# Nanobody mutations against a Tlde1 domain-containing protein

The target was a Tlde1 domain-containing protein from Bdelloidea.

Target sequence: MTHWTFFKSSEQLCKTGTNECRPAYSGQPGETDQTKKNKGPIPDGDYTFEGPKGKMKFPLIPDKSNNMHGRDAFQIHGDNGRGDKSASKGCIVTNKRDDLKKGDRLHVTSRDDKDGTCILS

Starting nanobody, numbered sequentially along the chain: EVQLVESGGGLVQPGGSLRLSCAASGYTFSIAIEGWYRQAPGKGREFVAAINRYGVTAYADSVKGRFTISRDNSKNTVYLQMNSLRAEDTAVYYCAALPRGYGPETYWGQGTQVTVSS

A model of the two together, with the target as the first chain:
Amino acid sequence: MTHWTFFKSSEQLCKTGTNECRPAYSGQPGETDQTKKNKGPIPDGDYTFEGPKGKMKFPLIPDKSNNMHGRDAFQIHGDNGRGDKSASKGCIVTNKRDDLKKGDRLHVTSRDDKDGTCILS
Amino acid sequence: EVQLVESGGGLVQPGGSLRLSCAASGYTFSIAIEGWYRQAPGKGREFVAAINRYGVTAYADSVKGRFTISRDNSKNTVYLQMNSLRAEDTAVYYCAALPRGYGPETYWGQGTQVTVSS
Repeated sequence: MTHWTFFKSSEQLCKTGTNECRPAYSGQPGETDQTKKNKGPIPDGDYTFEGPKGKMKFPLIPDKSNNMHGRDAFQIHGDNGRGDKSASKGCIVTNKRDDLKKGDRLHVTSRDDKDGTCILS
Repeated sequence: EVQLVESGGGLVQPGGSLRLSCAASGYTFSIAIEGWYRQAPGKGREFVAAINRYGVTAYADSVKGRFTISRDNSKNTVYLQMNSLRAEDTAVYYCAALPRGYGPETYWGQGTQVTVSS
């Protein structure tokens, strides 16, 4: 089981506690309000990877403690899925997904982590 | 209109090097994720490399240490330096962009052929 951290402000998805990262983003450019359906980024909190399904898409199951603001159906993907989006448009988009696995953990944060150990809990 | 134009492909011997370029237009290049994919005959298109506006890079395991992605925002151009080429690197290489907006949408160039053969 691998632990991942998505840093919304620096637009990268990293193996937690390492410098192993890849480009990723969520939400519209410049939109930081995670409560805005179809525009804002994936809400801060903790998730578990499901899947993969289809074109290496990984549904994200939020922890019960997350505040999801009524938003659901988040996933990690990188394909053009414009024709089948029935849920939030704040999914995490990234090109490199070959090392993602079902059961991995994801921490989503708005904070920058300068030393790799300062993660909100 | 998004346009991606690759150049720099060709025929090269094993162990050789090539540098691919991709000139981009029709979107805000400076905030997009830029990348390279490749497709060998009879196979699906596979990820090669990506880079974001902060210089965060990622590579497929098969090319790490041999290939380097870079970008020049003043020229709206992304590069792929390919060193220590092997026969299995033979493919059509595609520039790819994720310009960012509502939902993900990958835009593709026409591709450039790289052939590694003795």

All structures were modeled, and every binding outcome is a prediction drawn from them rather than a measurement.

## Round 1: Y102Q

Y102Q had a neutral predicted effect, and the starting design remained the baseline. In the binder's CDR3, Y102 had rested against target K89, whereas glutamine found no stable partner. Binder P104 also lost touch with target V93. Neither contact therefore appeared essential.

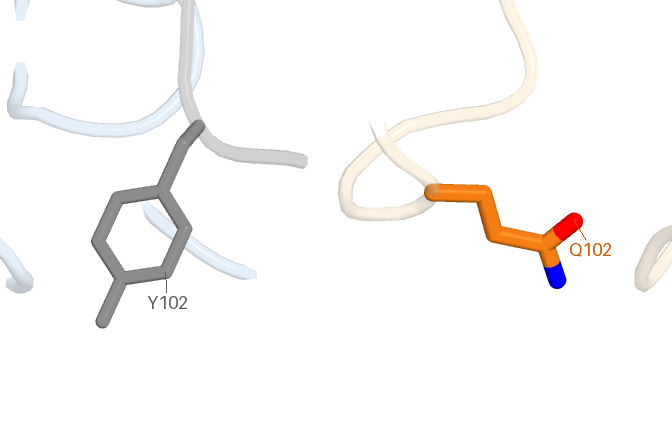
Y102Q, with no target residue near enough to draw; close-ups show old side chains in gray, new ones in orange and target residues in blue. Only one of the repeated predictions is pictured each time, with dashes for its possible hydrogen bonds; the text follows the consensus of the predictions, so the two can differ.

## Round 2: I51F/R53K

The predicted effect of I51F/R53K was strongly negative. In CDR2, I51 had only grazed target P23, while R53 formed a salt bridge with target E11. The variant could not be placed reliably on the target. Since lysine keeps the charge, the bulkier phenylalanine or the loss of arginine's geometry may have been responsible.

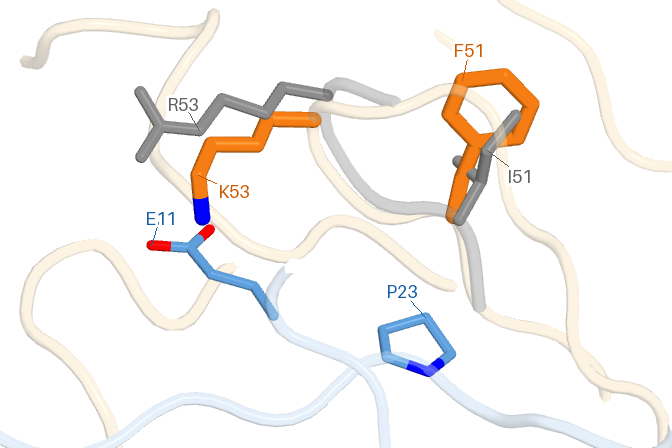
I51F/R53K overlaid on the baseline pose, with target E11 and P23.

## Round 3: V56P/T57V

V56P/T57V also had a strongly negative predicted effect. CDR2 residue V56 had nestled against target Q12, C21, R22 and P23, with T57 at the edge of that patch. No dependable binding mode emerged. Proline restricts the backbone and might have distorted this segment, although its effect was not separated from that of T57V.

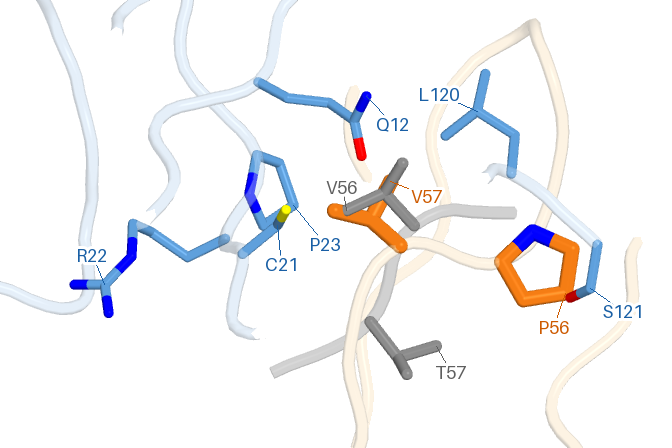
V56P/T57V beside target Q12, C21, R22 and P23.

## Round 4: N52D/P104A

For N52D/P104A, the predicted effect was large and negative. N52 in CDR2 had hydrogen-bonded to the backbone of target E11 and lain against P23, while P104 in CDR3 contacted target H77, D79 and V93. The variant's placement was uncertain. Aspartate would bring negative charge near E11, and alanine would give up proline's rigidity and some contact surface.

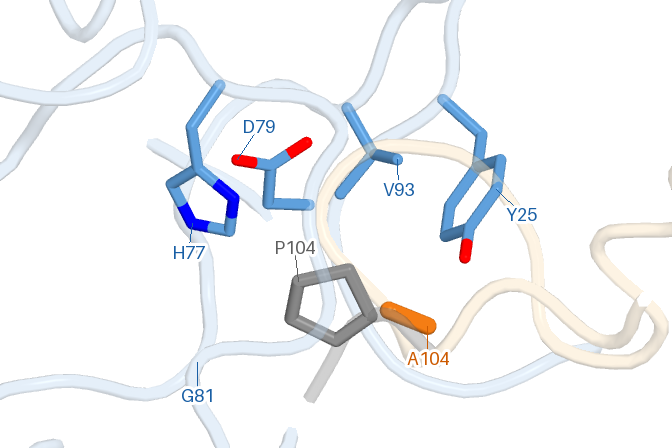
P104A overlaid on the baseline pose, with target H77, D79 and V93.

## Round 5: I33L/V56L

I33L/V56L had a negative predicted effect. I33 in CDR1 had sat against target P23 and Y25, and V56 approached P23 from CDR2. Both mutations preserved hydrophobicity, yet the complex became uncertain. Side-chain shape may thus have mattered around P23, although neither leucine could be singled out.

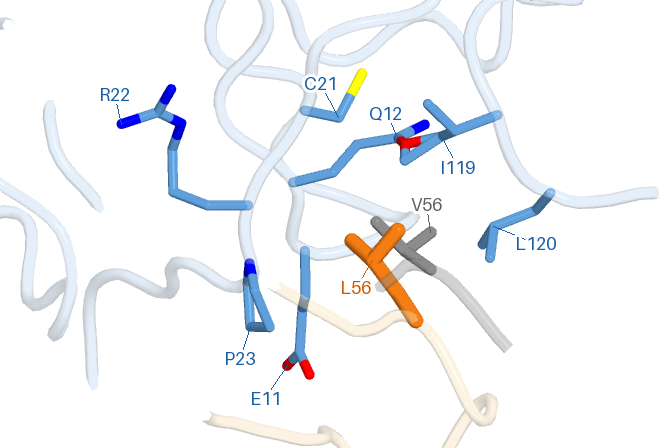
V56L beside target Q12, C21, R22 and P23.

## Round 6: N52K/R100L

A strongly negative predicted effect followed N52K/R100L. R100 in CDR3 had formed a salt bridge with target E11, lain along Y25 and P29, and hydrogen-bonded to the backbone of S26 and G27. Leucine cannot supply those polar interactions, and lysine may have been too long to replace N52 at the E11 backbone. The model offered no trustworthy arrangement.

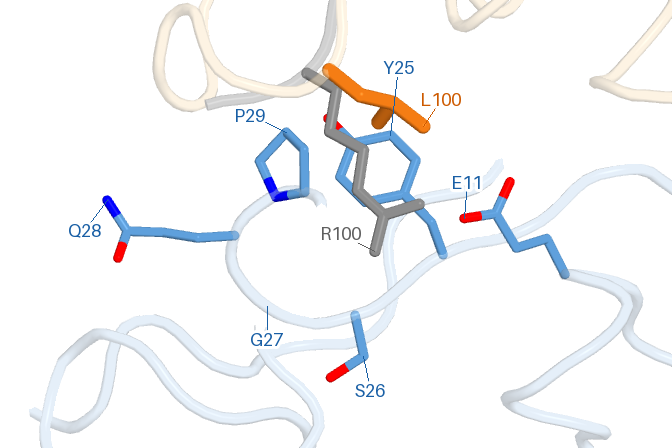
R100L overlaid on the baseline pose, with target E11, Y25, S26, G27 and P29.

## Round 7: L98R/G103D

With L98R/G103D, the predicted effect was again strongly negative. Within CDR3, L98 had made a hydrophobic contact with target V93, while G103 had no lasting partner. The variant did not dock convincingly. Burying a charge near V93 could have been costly, as could losing glycine's flexibility.

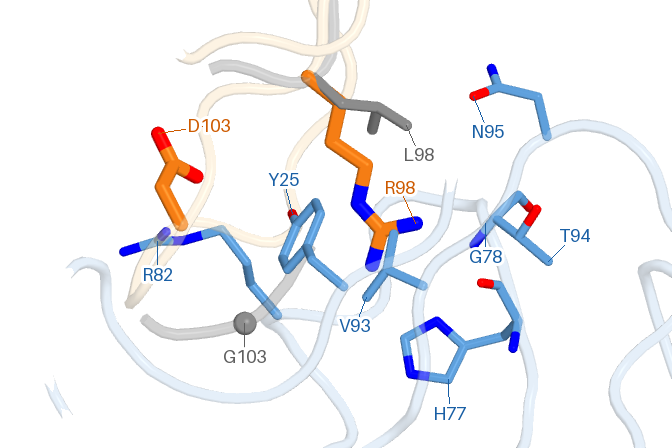
L98R/G103D overlaid on the baseline pose, with target Y25, H77, R82 and V93.

## Round 8: N52F/R53N

The predicted effect of N52F/R53N was markedly negative. These CDR2 residues had engaged target E11 together, N52 through its backbone and R53 through its carboxylate. Phenylalanine cannot make the former's side-chain hydrogen bond, nor asparagine the latter's salt bridge, which may explain why no reliable complex was obtained.

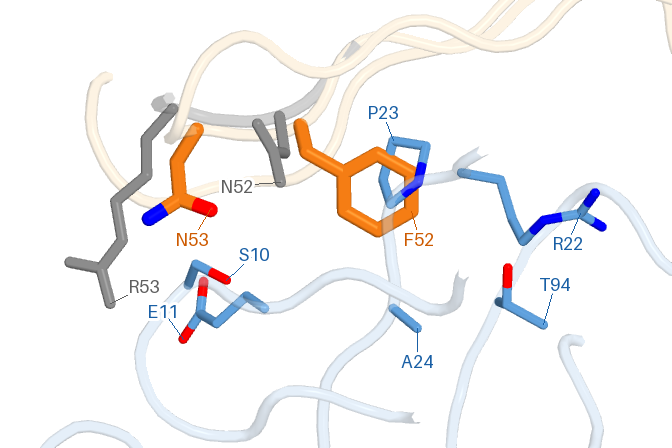
N52F/R53N overlaid on the baseline pose, with target S10, E11 and P23.

## Round 9: N52R/L98V

N52R/L98V produced a large negative predicted effect, leaving the binding mode unresolved. Valine shortened the binder side chain that had reached target V93, while arginine required more room between target E11 and P23. Every replacement of N52 had fared poorly, suggesting a need for a small, neutral polar residue, though each had come with another mutation.

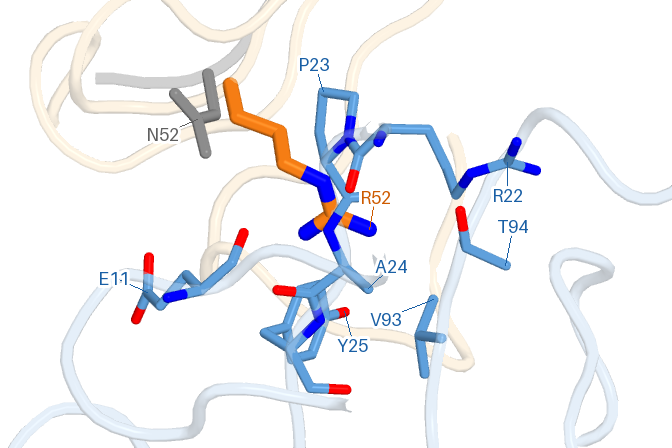
N52R overlaid on the baseline pose, with target E11, P23 and Y25.

## Round 10: I33Y/Y102H

I33Y/Y102H was strongly negative in its predicted effect, and no credible complex was modeled. Binder Y102, which contacted target K89, had already accepted glutamine. Suspicion therefore fell more on position 33, where tyrosine may have crowded target P23 and Y25, although histidine was not tested alone.

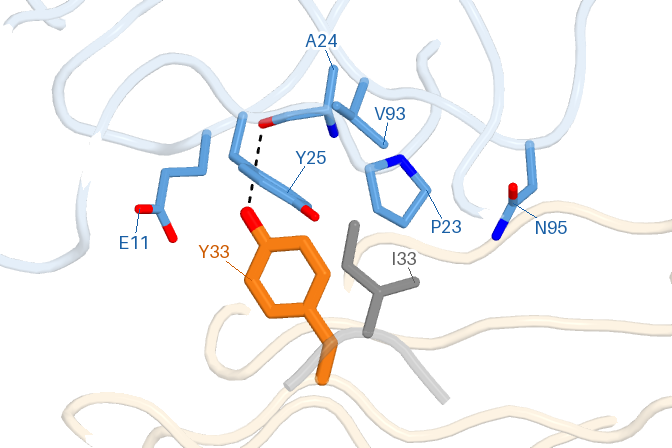
I33Y beside target P23, A24 and Y25.

## Round 11: R100S/G101Y

R100S/G101Y had a sharply negative predicted effect. Serine lacked the reach and charge with which R100 had spanned target E11, Y25 and P29. Tyrosine added bulk where G101 had only brushed target P29. Either CDR3 change could account for the variant's uncertain placement.

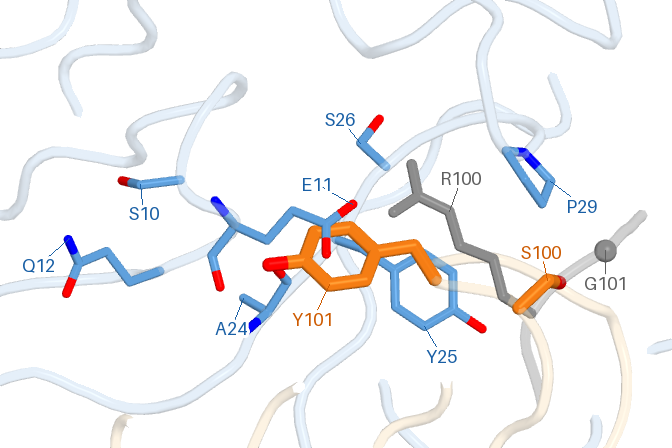
R100S/G101Y overlaid on the baseline pose, with target E11, Y25 and P29.

## Round 12: T57K

The predicted effect of T57K was negligible, so it was not retained. Like threonine, lysine at this CDR2 position only skimmed target C21 and P23, and the contact between binder P104 and target V93 again lapsed. Tolerance of a long, charged side chain suggested that it pointed toward solvent.

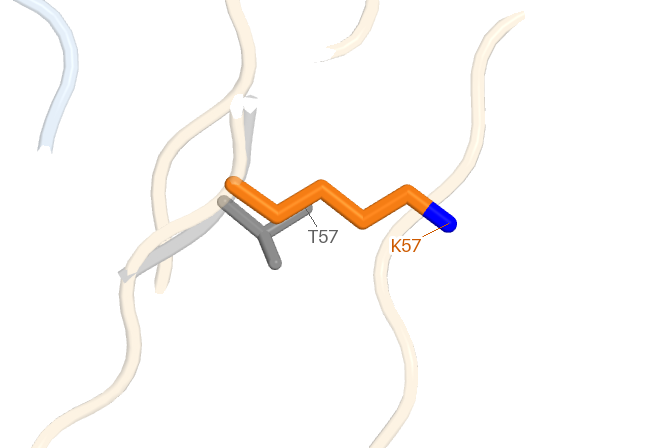
T57K, with no target residue near enough to draw.

## Round 13: I51L

I51L had an essentially neutral predicted effect, leaving the starting design as the baseline. Both isomers made only glancing contact with target P23. This CDR2 position thus accepted a similarly sized hydrophobic residue while apparently adding little to the interface.

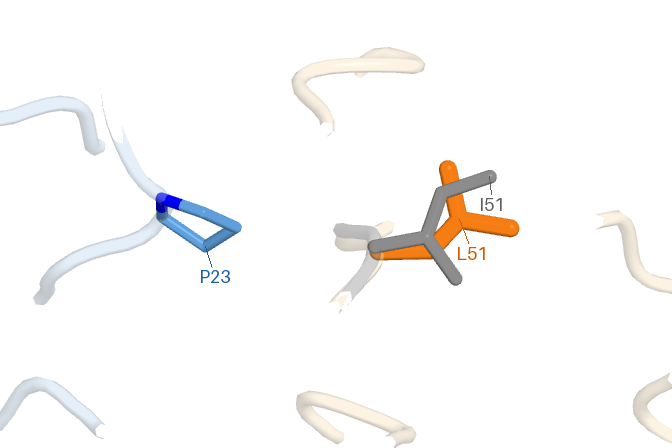
I51L beside target P23.

## Round 14: E105K

For E105K, the predicted effect was positive, and the variant became the baseline. In CDR3, E105 had formed a salt bridge with target R82, whereas lysine lay against G81. Binder T106 gained a backbone hydrogen bond to target D79, while R100 lost its bond to the S26 backbone. The salt bridge was evidently dispensable. A positive charge near acidic D79, or a resettling of the loop, may have outweighed its loss.

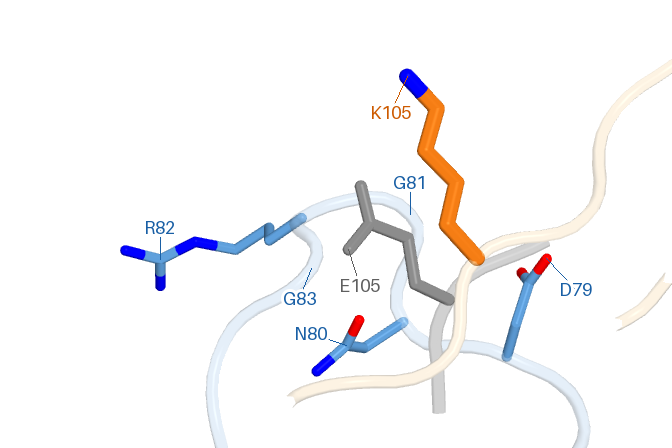
E105K beside target D79, G81 and R82.

## Round 15: L98E/K105N

L98E/K105N had a strongly negative predicted effect. In the new baseline, CDR3 residues L98 and K105 rested on target Y25 and G81, respectively. The variant had no well-defined position on the target. Glutamate may have been ill suited to a hydrophobic site, while asparagine removed the lysine that had just proved favorable.

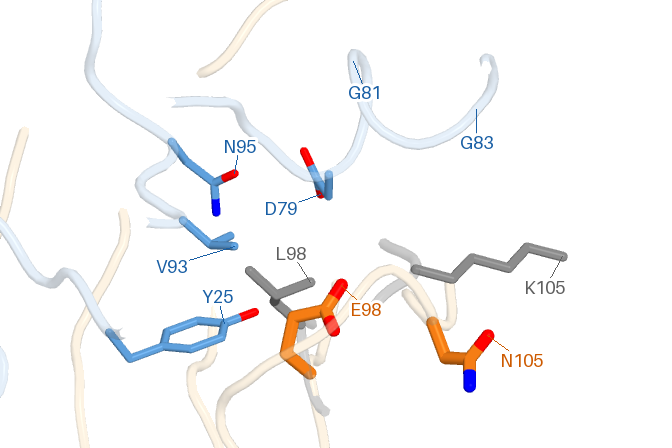
L98E/K105N beside target Y25, D79, G81 and V93.

## Round 16: A50D/V56Y

A positive predicted effect came from A50D/V56Y, and both CDR2 mutations were carried forward. D50 kept alanine's contact with target P23 and added a hydrogen bond to target N95, which lost its bond to binder framework residue Y37. Y56 lay against target S10 and Q12, giving up valine's contacts with R22 and P23. Binder P104 also gained a backbone-to-backbone hydrogen bond with target N80. Aspartate plausibly suited the amide of N95, but the gain could not be assigned to either mutation.

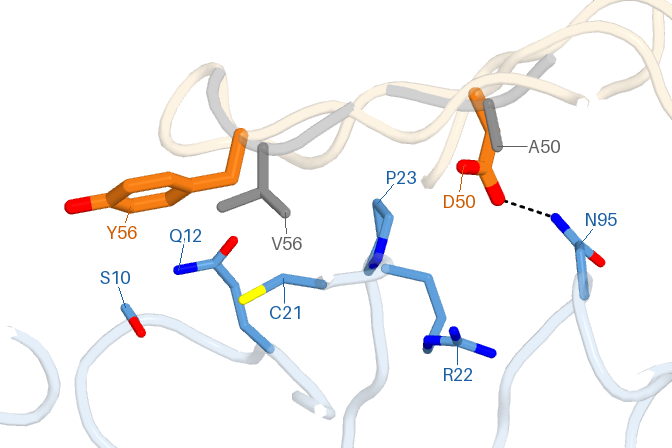
A50D/V56Y beside target S10, Q12, P23 and N95.

## Round 17: D50L/A58I

The predicted effect of D50L/A58I was strongly negative. Leucine could not reproduce the hydrogen bond from D50 to target N95, and isoleucine may have been too bulky where A58 met target R22. With no reliable model of the complex, these CDR2 explanations remained tentative.

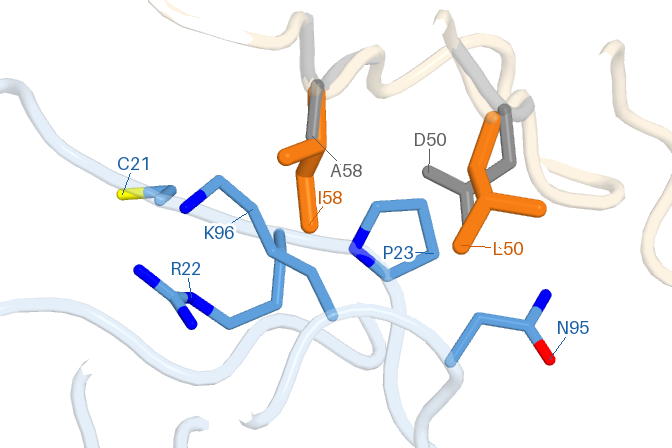
D50L/A58I overlaid on the baseline pose, with target R22, P23 and N95.

## Round 18: Y56L/Y102R

Y56L/Y102R had a positive predicted effect and became the baseline. L56 recovered the patch of target Q12, C21, R22 and P23. Y102 had by now lain against target G83, D84 and K85, but arginine made no persistent contact. Binder Y37 regained its hydrogen bond to target N95. Elsewhere, binder I31 left target P29, N52 lost a bond to the target S10 backbone, and R53 lost its salt bridge with target E11.

Leucine's fit may have helped, but the contacts alone did not explain the gain. Its acceptance here pointed toward I33L as the liability in round 5, although the background differed.

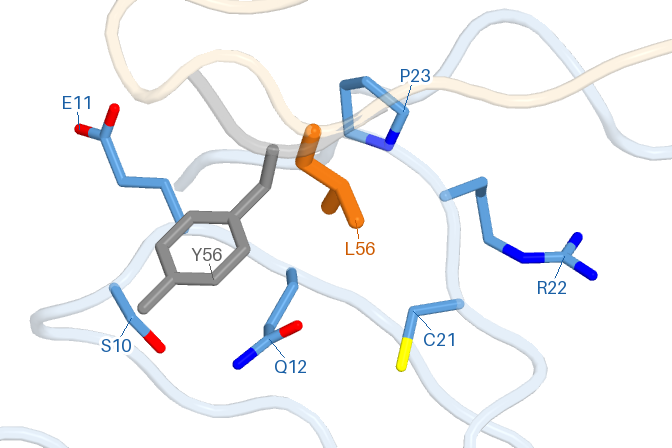
Y56L beside target Q12, C21, R22 and P23.

## The resulting design: A50D/V56L/Y102R/E105K

The design from round 18 was the best overall, with a confidently modeled interface and much better predicted binding than the starting nanobody.

Final sequence: EVQLVESGGGLVQPGGSLRLSCAASGYTFSIAIEGWYRQAPGKGREFVADINRYGLTAYADSVKGRFTISRDNSKNTVYLQMNSLRAEDTAVYYCAALPRGRGPKTYWGQGTQVTVSS

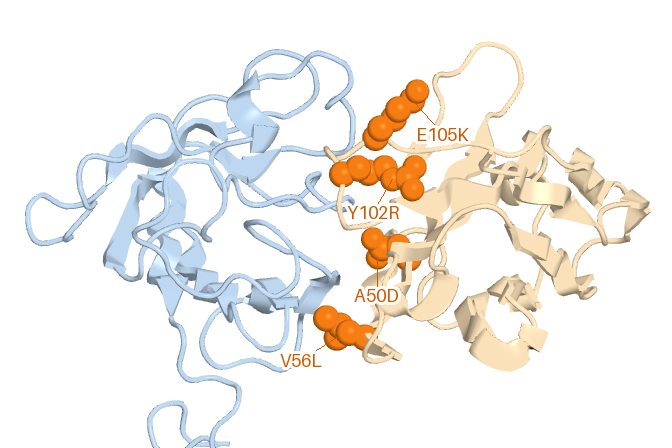
The final complex, with the target in pale blue, the binder in pale orange and side chains that differ from the start as orange spheres.

## What the predictions favored

The predictions favored aliphatic binder residues around target P23 and Y25: isoleucine at 33, leucine at 98, and valine or leucine at 56, where tyrosine was also accommodated. Target E11 was best served by a small, neutral hydrogen-bonding residue at 52 and a long, positive arginine at 100. Target N95 suited polar partners, Y37 and D50, with binder F47 alongside. A compact A58 met target R22, and P104 met target H77 and V93.

The clearest single gain came from lysine in place of glutamate at binder position 105, despite the loss of a salt bridge. Positions 51, 57 and 102 tolerated some substitution, and the R53 salt bridge was not required in the final model.

The predictions argued against replacing N52, R100 or I33, and against charge at 98, proline at 56, or bulky hydrophobic residues at 50 and 58. These cautions rested on paired mutations, so the responsibility of any one residue remained an inference.